# Editing a minibinder against a halobacterial thioredoxin

The starting design is a helical minibinder of 83 residues, modelled against the active-site region of a thioredoxin from Halobacteria.

Target sequence: MTVRLLDFHADWCGPCKTQDPILEELQEELGDAFELQKIDVDEQQDVANQYQVRSLPTLIVESDDGVVDRFVGVTQKEDLEDAISQAAAAA

Starting binder: NRNHHRLSSEEFEKLKREALEAVLKSIRWAKRQDDFEFLPEYFSWWLEQFEDPEQLEEFFYEALEKLPEDIREIFIEAYREVA

Modelled complex:
């Protein structure tokens, strides 16, 4: 059972730089509960298209059963924690 | 302390190139998505990286000339919010 947090980002996305320290904090606190996958939309456009990512950052929590939650824009640690917990329970 | 964080000439030229490239790439992304709503936030973020008012103004006018005409008003409005 694997919970994944997908972080769709790009070097030109200023707000993504605001998101990064929040993800670092989340990893420090819950690092064993999920796997962080950073997806650079300039390098992996097909993945961004697959998830219909239109703006950045976009954060997706998913389990082996599929997408559990989706956040557009800078997202606070507490909302991500709740989504990760929900994904873990569902899986 | 009211001293502005003025960048050295080398730091300023590097940040100008980075910020201009980012602004242009975000415009290209917006056009591909046919969605321009996020641009004010992205533009403001990059403009805010220039803490010294004179360096901010120099970047703004240099970048403005290089933007597509249909996007310039969005960039002007973001500058007004930051300046």
């Amino acid at each position: 059972m694997t919970v994944r947090l997908l972080d769709f980002h790009a070097d030109w996305c200023g707000p993504c730089k605001t998101q990064d320290p929040i993800l670092e904090e989340l990893q420090e606190e819950l690092g064993d509960a999920f796997e962080l996958q950073k997806i650079d939309v300039d390098e992996q456009q097909d993945v961004a298209n697959q998830y219909q990512v239109r703006s950045l950052p976009t954060l997706i929590v998913e389990s082996d059963d599929g997408v559990v939650d989706r956040f557009v824009g800078v997202t606070q640690k507490e909302d991500l924690e709740d989504a990760i917990s929900q994904a873990a329970a569902a899986a | 302390n009211r001293n502005h964080h003025r960048l050295s000439s080398e730091e300023f030229e590097k940040l100008k190139r980075e910020a201009l490239e980012a602004v242009l790439k975000s415009i290209r992304w917006a056009k591909r998505q046919d969605d321009f709503e996020f641009l004010p936030e992205y533009f403001s973020w990059w403009l805010e990286q220039f803490e010294d008012p004179e360096q901010l103004e120099e970047f703004f006018y240099e970048a403005l000339e290089k933007l597509p005409e249909d996007i310039r008003e969005i960039f002007i409005e973001a500058y007004r919010e930051v300046a």

On the binder's helix 1, A22, K25, S26 and W29 gather around target W12, and W29 also reaches target V41 and the R54 backbone. Binder D35, in a loop, forms a salt bridge with target R54. From helix 2, E41, Y42, W45 and W46 cover the target's stretch from W12 to T18, with Y42 also hydrogen bonding to the backbone of target L56.

All structures and binding changes here come from computation, with nothing measured in the lab.

Every edit is to the binder, and each mutant is built on and compared with the current lead, the best design so far.

## Helix 2 and an outlying loop

Is the mutant with E37→I and F38→N predicted to outperform the starting design? Yes, and it becomes the current lead. Both positions lie in helix 2. Residue 37 has no lasting target contact in either form, while N38 grazes target R54 and S55 where phenylalanine grazed only S55. Binder W29 even loses its hydrogen bond to the target's R54 backbone, so the contacts leave the gain unexplained.

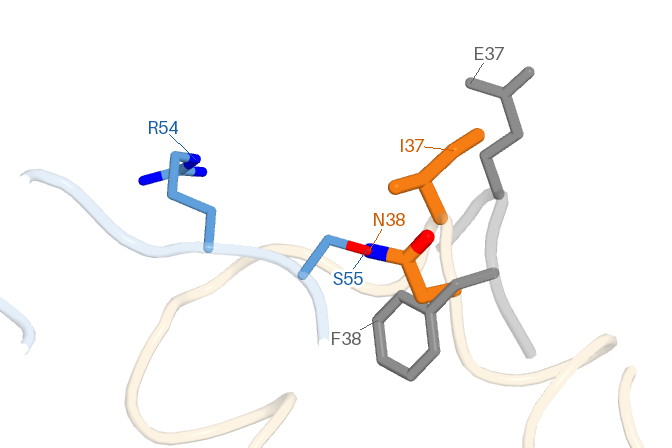
E37→I and F38→N near target R54 and S55, with old side chains gray, new ones orange and target residues blue. Throughout, dashed lines are the polar contacts of just the one model drawn; the description keeps to bonds found in a majority of the models.

Relative to the current lead, is W45→M modelled as a tighter or a looser binder? Far looser, so W45 stays. This helix 2 tryptophan lies against target G14, P15 and K17 and hydrogen bonds to T18 and the G14 backbone. Methionine keeps only the packing on G14, probably because a thin, flexible chain cannot cover the same surface as a broad ring.

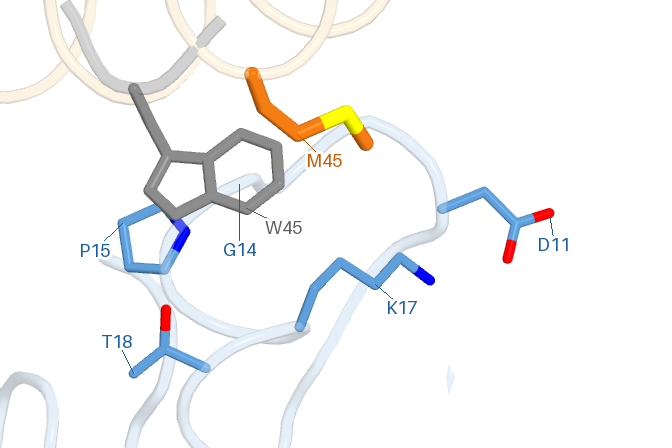
W45→M with target G14, P15, K17 and T18.

What is I71→L likely to do to binding? It is predicted to enhance it, and this mutant takes over as the current lead. Neither side chain at this loop position holds a target contact, so the effect is presumably indirect. Binder W29 regains its bond to the target's R54 backbone, Q33 settles against R54, and Y42 forms a backbone-to-backbone hydrogen bond with target G14. Meanwhile, binder E41 and W45 loosen from target P15, and W45 loses its bond to G14.

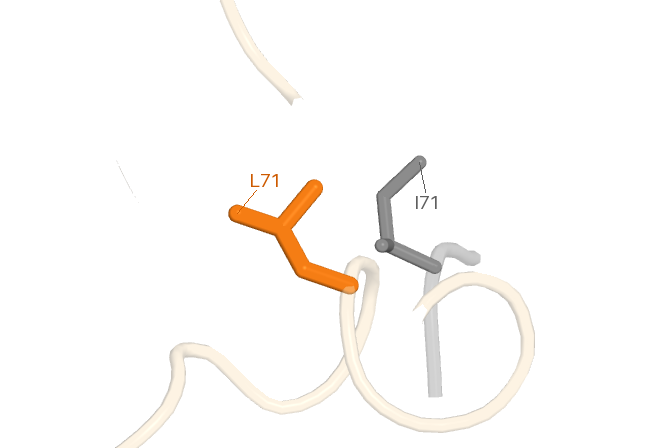
I71→L, with the old binder laid onto the new pose and no target residue near enough to draw.

## Around target W12 and P15

Could you say whether K25→E is a favourable change? It is neutral in the prediction and is not kept. Either side chain at this helix 1 position rests on target W12, which suggests that the carbon stem matters more than the charge at its tip. Elsewhere, binder E41 and W45 recover contacts while Q33 and Y42 give some up.

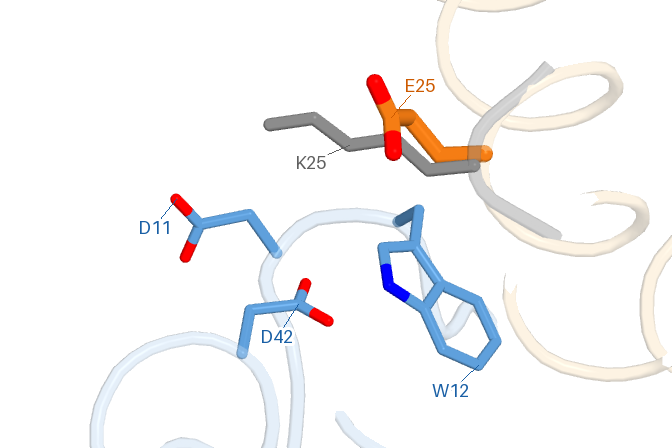
K25→E with target D11, W12 and D42.

Is it correct that A22→I with S26→Y outperforms the current lead? No, its predicted binding is far weaker, and both edits are dropped. In the lead, these small helix 1 residues sit against target W12. The mutant yields no reliable placement on the target, so its contacts cannot be read. Crowding of W12 is plausible, but either bulky replacement could be responsible.

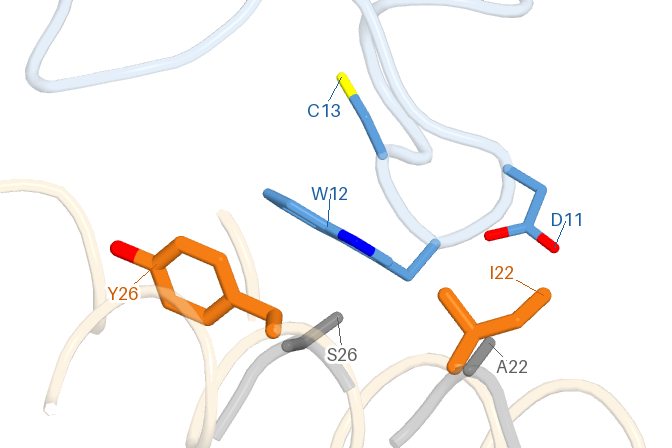
A22→I and S26→Y with target D11, W12 and C13.

Does E41→T give a tighter or a looser binder? Neither: predicted affinity matches the current lead, which keeps E41. The glutamate on helix 2 only brushes target G14 and P15, whereas threonine packs against P15. That added contact brings no evident benefit, and the negative charge seems dispensable.

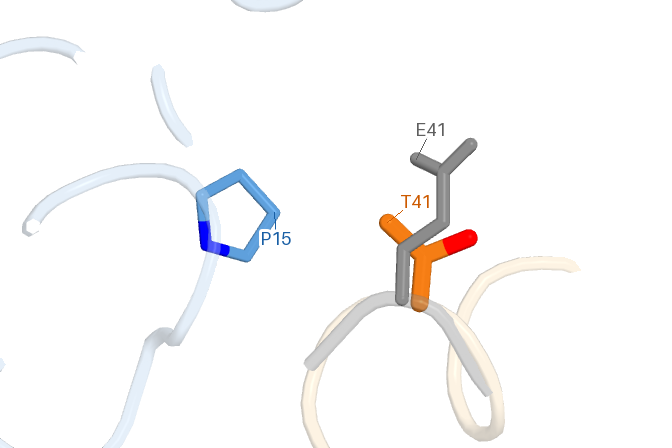
E41→T beside target P15.

What are K25→L and W45→L together likely to do? They are predicted to diminish binding and are set aside. L25 still rests on target W12, but L45 touches only G14, losing the tryptophan's contact with target K17. The pair cannot be separated here, though the methionine result makes position 45 the likelier cause: again an aliphatic side chain covers less than the ring.

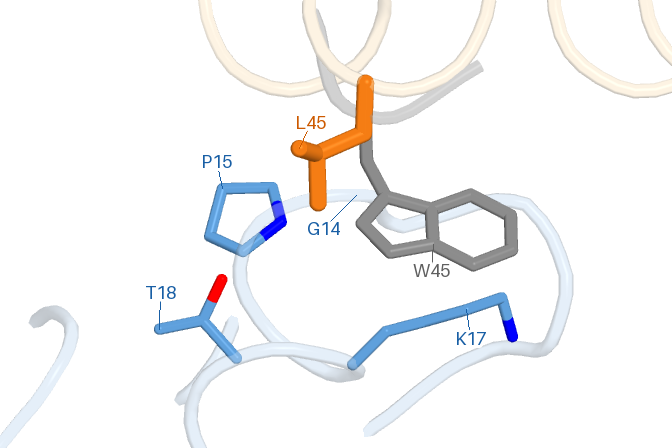
W45→L with target G14, P15, K17 and T18.

Is S26→E with R32→A favourable for binding? No, the prediction is strongly unfavourable, and the current lead stands. On helix 1, E26 still touches target W12, while A32 gives up the arginine's faint contact with target D42 and Q45. Binder Y42 loses its packing on target W12 and C13 and its backbone bond to G14. A longer, charged residue at 26 may disturb the fit around W12, although losing the arginine could also contribute.

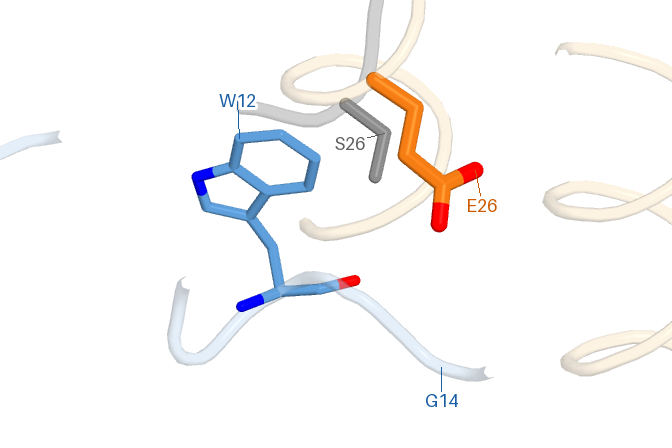
S26→E with target W12 and G14.

Does the A22→L mutant outperform the current lead? No, it is predicted to underperform, so alanine stays. Leucine reaches target D11 as well as W12, binder K25 gains a salt bridge to D11, and W29 adds packing on target V53 and S55. However, W29 loses its bond to the target's R54 backbone, Q33 leaves R54, and Y42 leaves target C13. The extra bulk seems to shift the binder, and the new contacts do not make up for it.

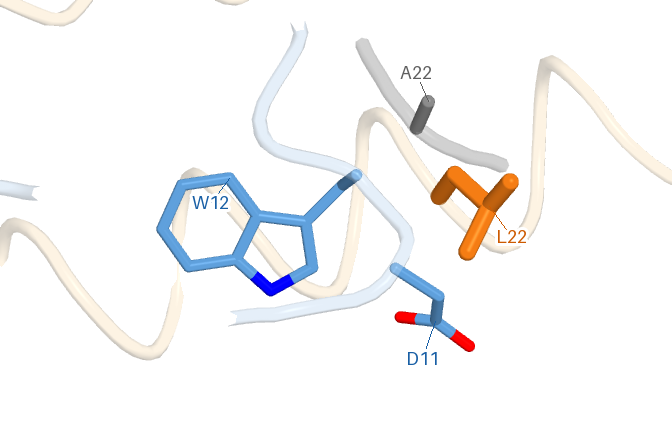
A22→L with target D11 and W12.

Is the mutant with K25→Y and N38→H tighter or looser? Neither, as its computed affinity is about level with the current lead, and it is not adopted. Y25 lies on target W12 just as lysine does, and H38 turns a glancing contact with target S55 into real packing. Unless the effects cancel, both positions can take a ring without profiting from it.

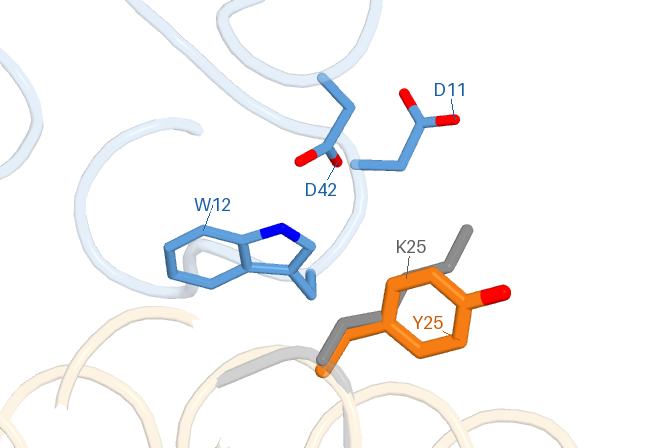
K25→Y with target D11, W12 and D42.

## Between the active site and target L56

What are E41→R and Y42→E likely to do to binding? They are expected to diminish it sharply, and neither is kept. In helix 2 of the lead, Y42 packs against target W12, C13, P15 and L56 and hydrogen bonds to the G14 and L56 backbones. Glutamate only skims W12, P15 and L56, and R41 holds no target contact. A charge in this largely nonpolar site is the likely problem, though this mutant cannot clear R41.

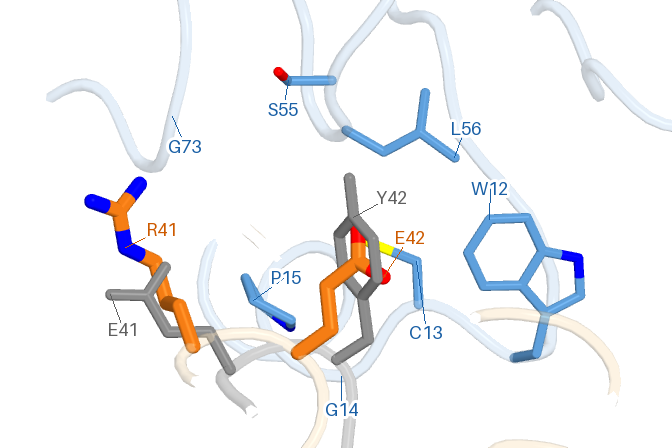
E41→R and Y42→E with target W12, C13, G14, P15, S55 and L56.

Is Y42→K on its own a favourable change? No, it is modelled as highly unfavourable, so tyrosine stays. The mutant finds no dependable pose, leaving nothing to compare with the tyrosine's packing and hydrogen bonds. With both charges faring badly, the site probably needs what tyrosine supplies: a ring for the nonpolar surface and a hydroxyl able to bond to backbone.

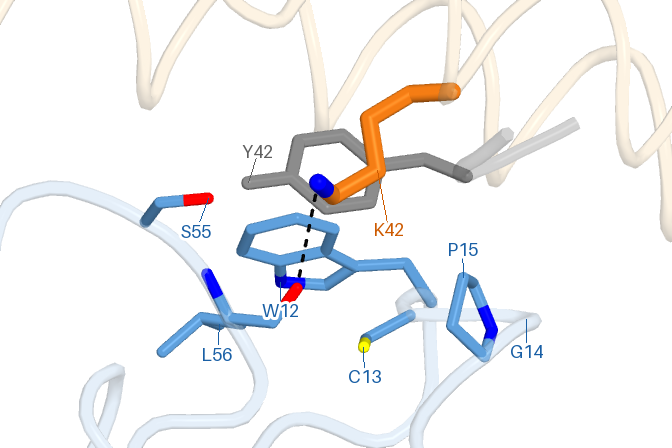
Y42→K with target W12, C13, G14, P15, S55 and L56.

## Helix 1 and the surface around target R54

Would it be correct to say that E21→K with I27→V outperforms the current lead? No, predicted performance is on par, and the lead is unchanged. Neither helix 1 position engages the target before or after. Binder W29 and D35 gain packing on target S55 while W29 loses its bond to the R54 backbone, an exchange with no apparent net effect.

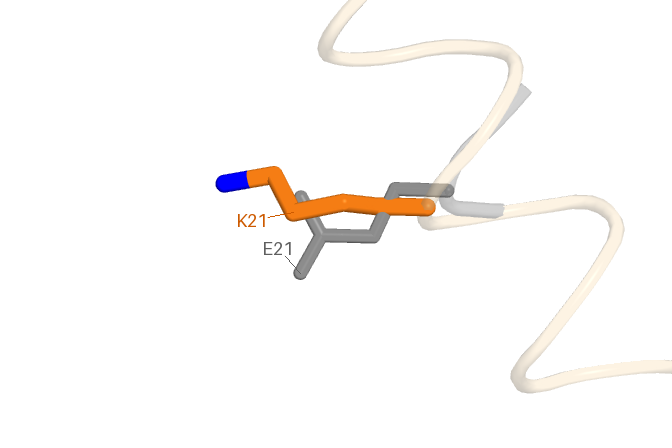
E21→K, with no target residue close enough to show.

Do W29→I and R32→Y make a tighter or a looser binder? Much looser in the model, so both are discarded. W29 spans target W12, V41, R54 and L56 and hydrogen bonds to the R54 backbone. Isoleucine, smaller and without a side-chain donor, reaches only W12. Y32 loses the arginine's light touch on target D42 and Q45, and binder Q33 and Y42 shed contacts too. The missing tryptophan probably dominates, but neither edit is tested alone.

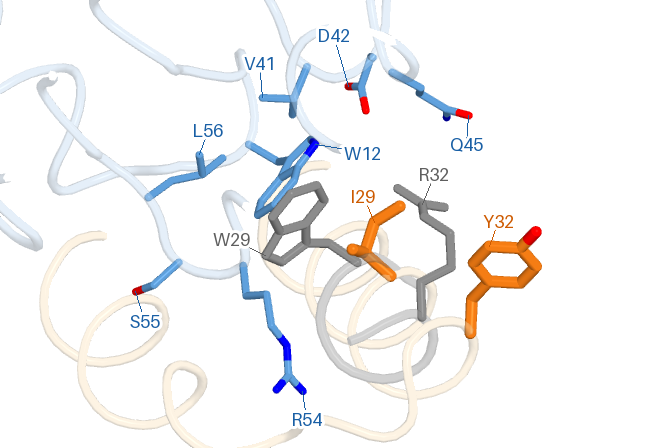
W29→I and R32→Y with target W12, V41, D42, Q45, R54 and L56.

What are N38→M and L67→V likely to do? They are predicted to enhance binding, and the mutant becomes the current lead. M38 grazes target L56 as well as S55, while loop position 67 stays out of contact. Binder R32 now packs on target Q45, and Q33 hydrogen bonds to target N49 and the V53 backbone. Binder Y42 loses contacts with target C13 and G14, and W46 its packing on W12. A small repositioning that favours helix 1 may explain the gain, but neither edit can take sole credit.

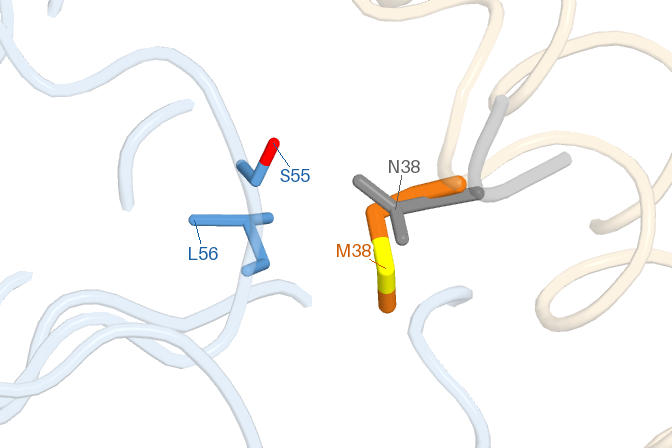
N38→M with target S55 and L56.

## Behind the contact surface

Could K31→L with Y61→E be called favourable? No, the predicted effect is unfavourable, and the edits are not retained. These positions, on helices 1 and 3, have no stable target contact in either version. Yet binder R32 leaves target Q45, and Q33 trades its bonds to target N49 and V53 for a backbone bond to R54. Changes within the binder may be altering how helix 1 meets the target.

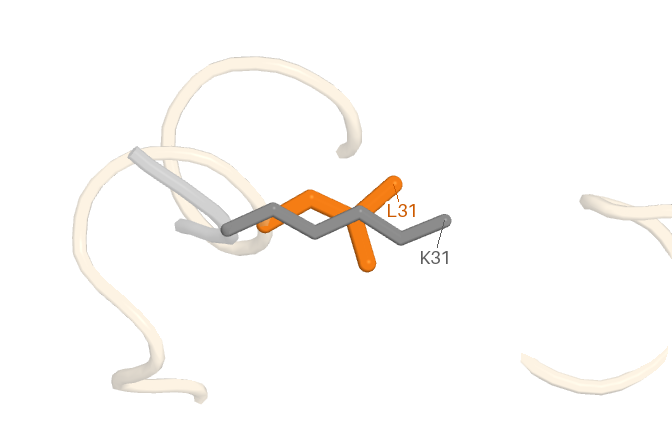
K31→L, with no target residue within drawing range.

Does L47→M with E73→R outperform the current lead? No, its computed binding is weaker, so the lead holds. These residues, on helices 2 and 4, also stay clear of the target. Binder D35 gains a salt bridge to target R54, but R32 and Q33 again lose their contacts with target Q45, N49 and V53. The repeated loss suggests that this patch matters, though the contacts do not show how the edits disturb it.

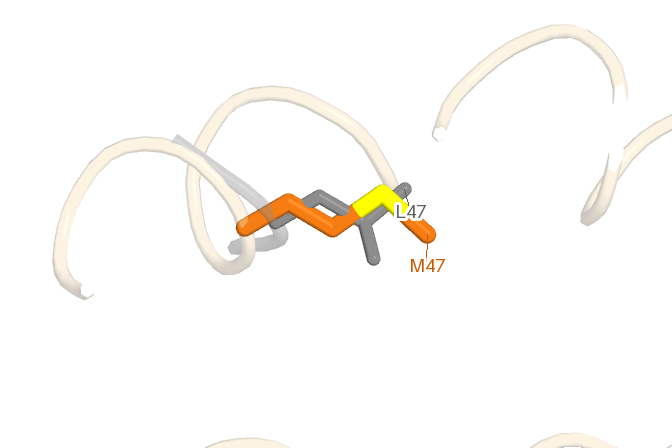
L47→M, with no target residue nearby to draw.

## What this target wants from a binder

The best design overall is the N38→M, L67→V mutant, which differs from the start by E37→I, F38→M, L67→V and I71→L. Its interface is modelled with confidence, and its predicted binding is far better than the starting design's.

Final binder: NRNHHRLSSEEFEKLKREALEAVLKSIRWAKRQDDFIMLPEYFSWWLEQFEDPEQLEEFFYEALEKVPEDLREIFIEAYREVA

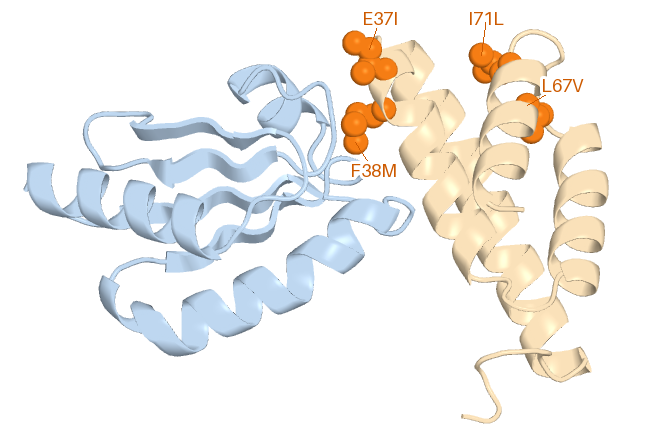
The whole final complex, with the target pale blue, the binder pale orange and side chains that differ from the start as orange spheres.

The predictions favour an aromatic core on the binder. W29 bridges target W12, V41 and the stretch around R54. Y42 packs on target W12 and P15 and bonds to the L56 backbone, and W45 covers target G14 and K17. Binder W46 bonds to the target's W12 backbone, although its importance is untested.

Beside target W12, they favour small residues at binder positions 22 and 26, with direct evidence for 22 and only paired edits for 26. Positions 25 and 41 appear more tolerant. At the rim, the best model uses polar side chains: binder R32 forms a salt bridge with target D42, Q33 bonds to target N49 and V53, and D35 bonds to target S55.

The predictions argue against charge at binder position 42, aliphatic replacements at 45 and probably 29, and added bulk at 22 or probably 26. Extra contacts alone are a poor guide. Every retained edit lies at the edge of the interface or outside it, so the predictions favour preserving the aromatic core and varying the residues that may set its position.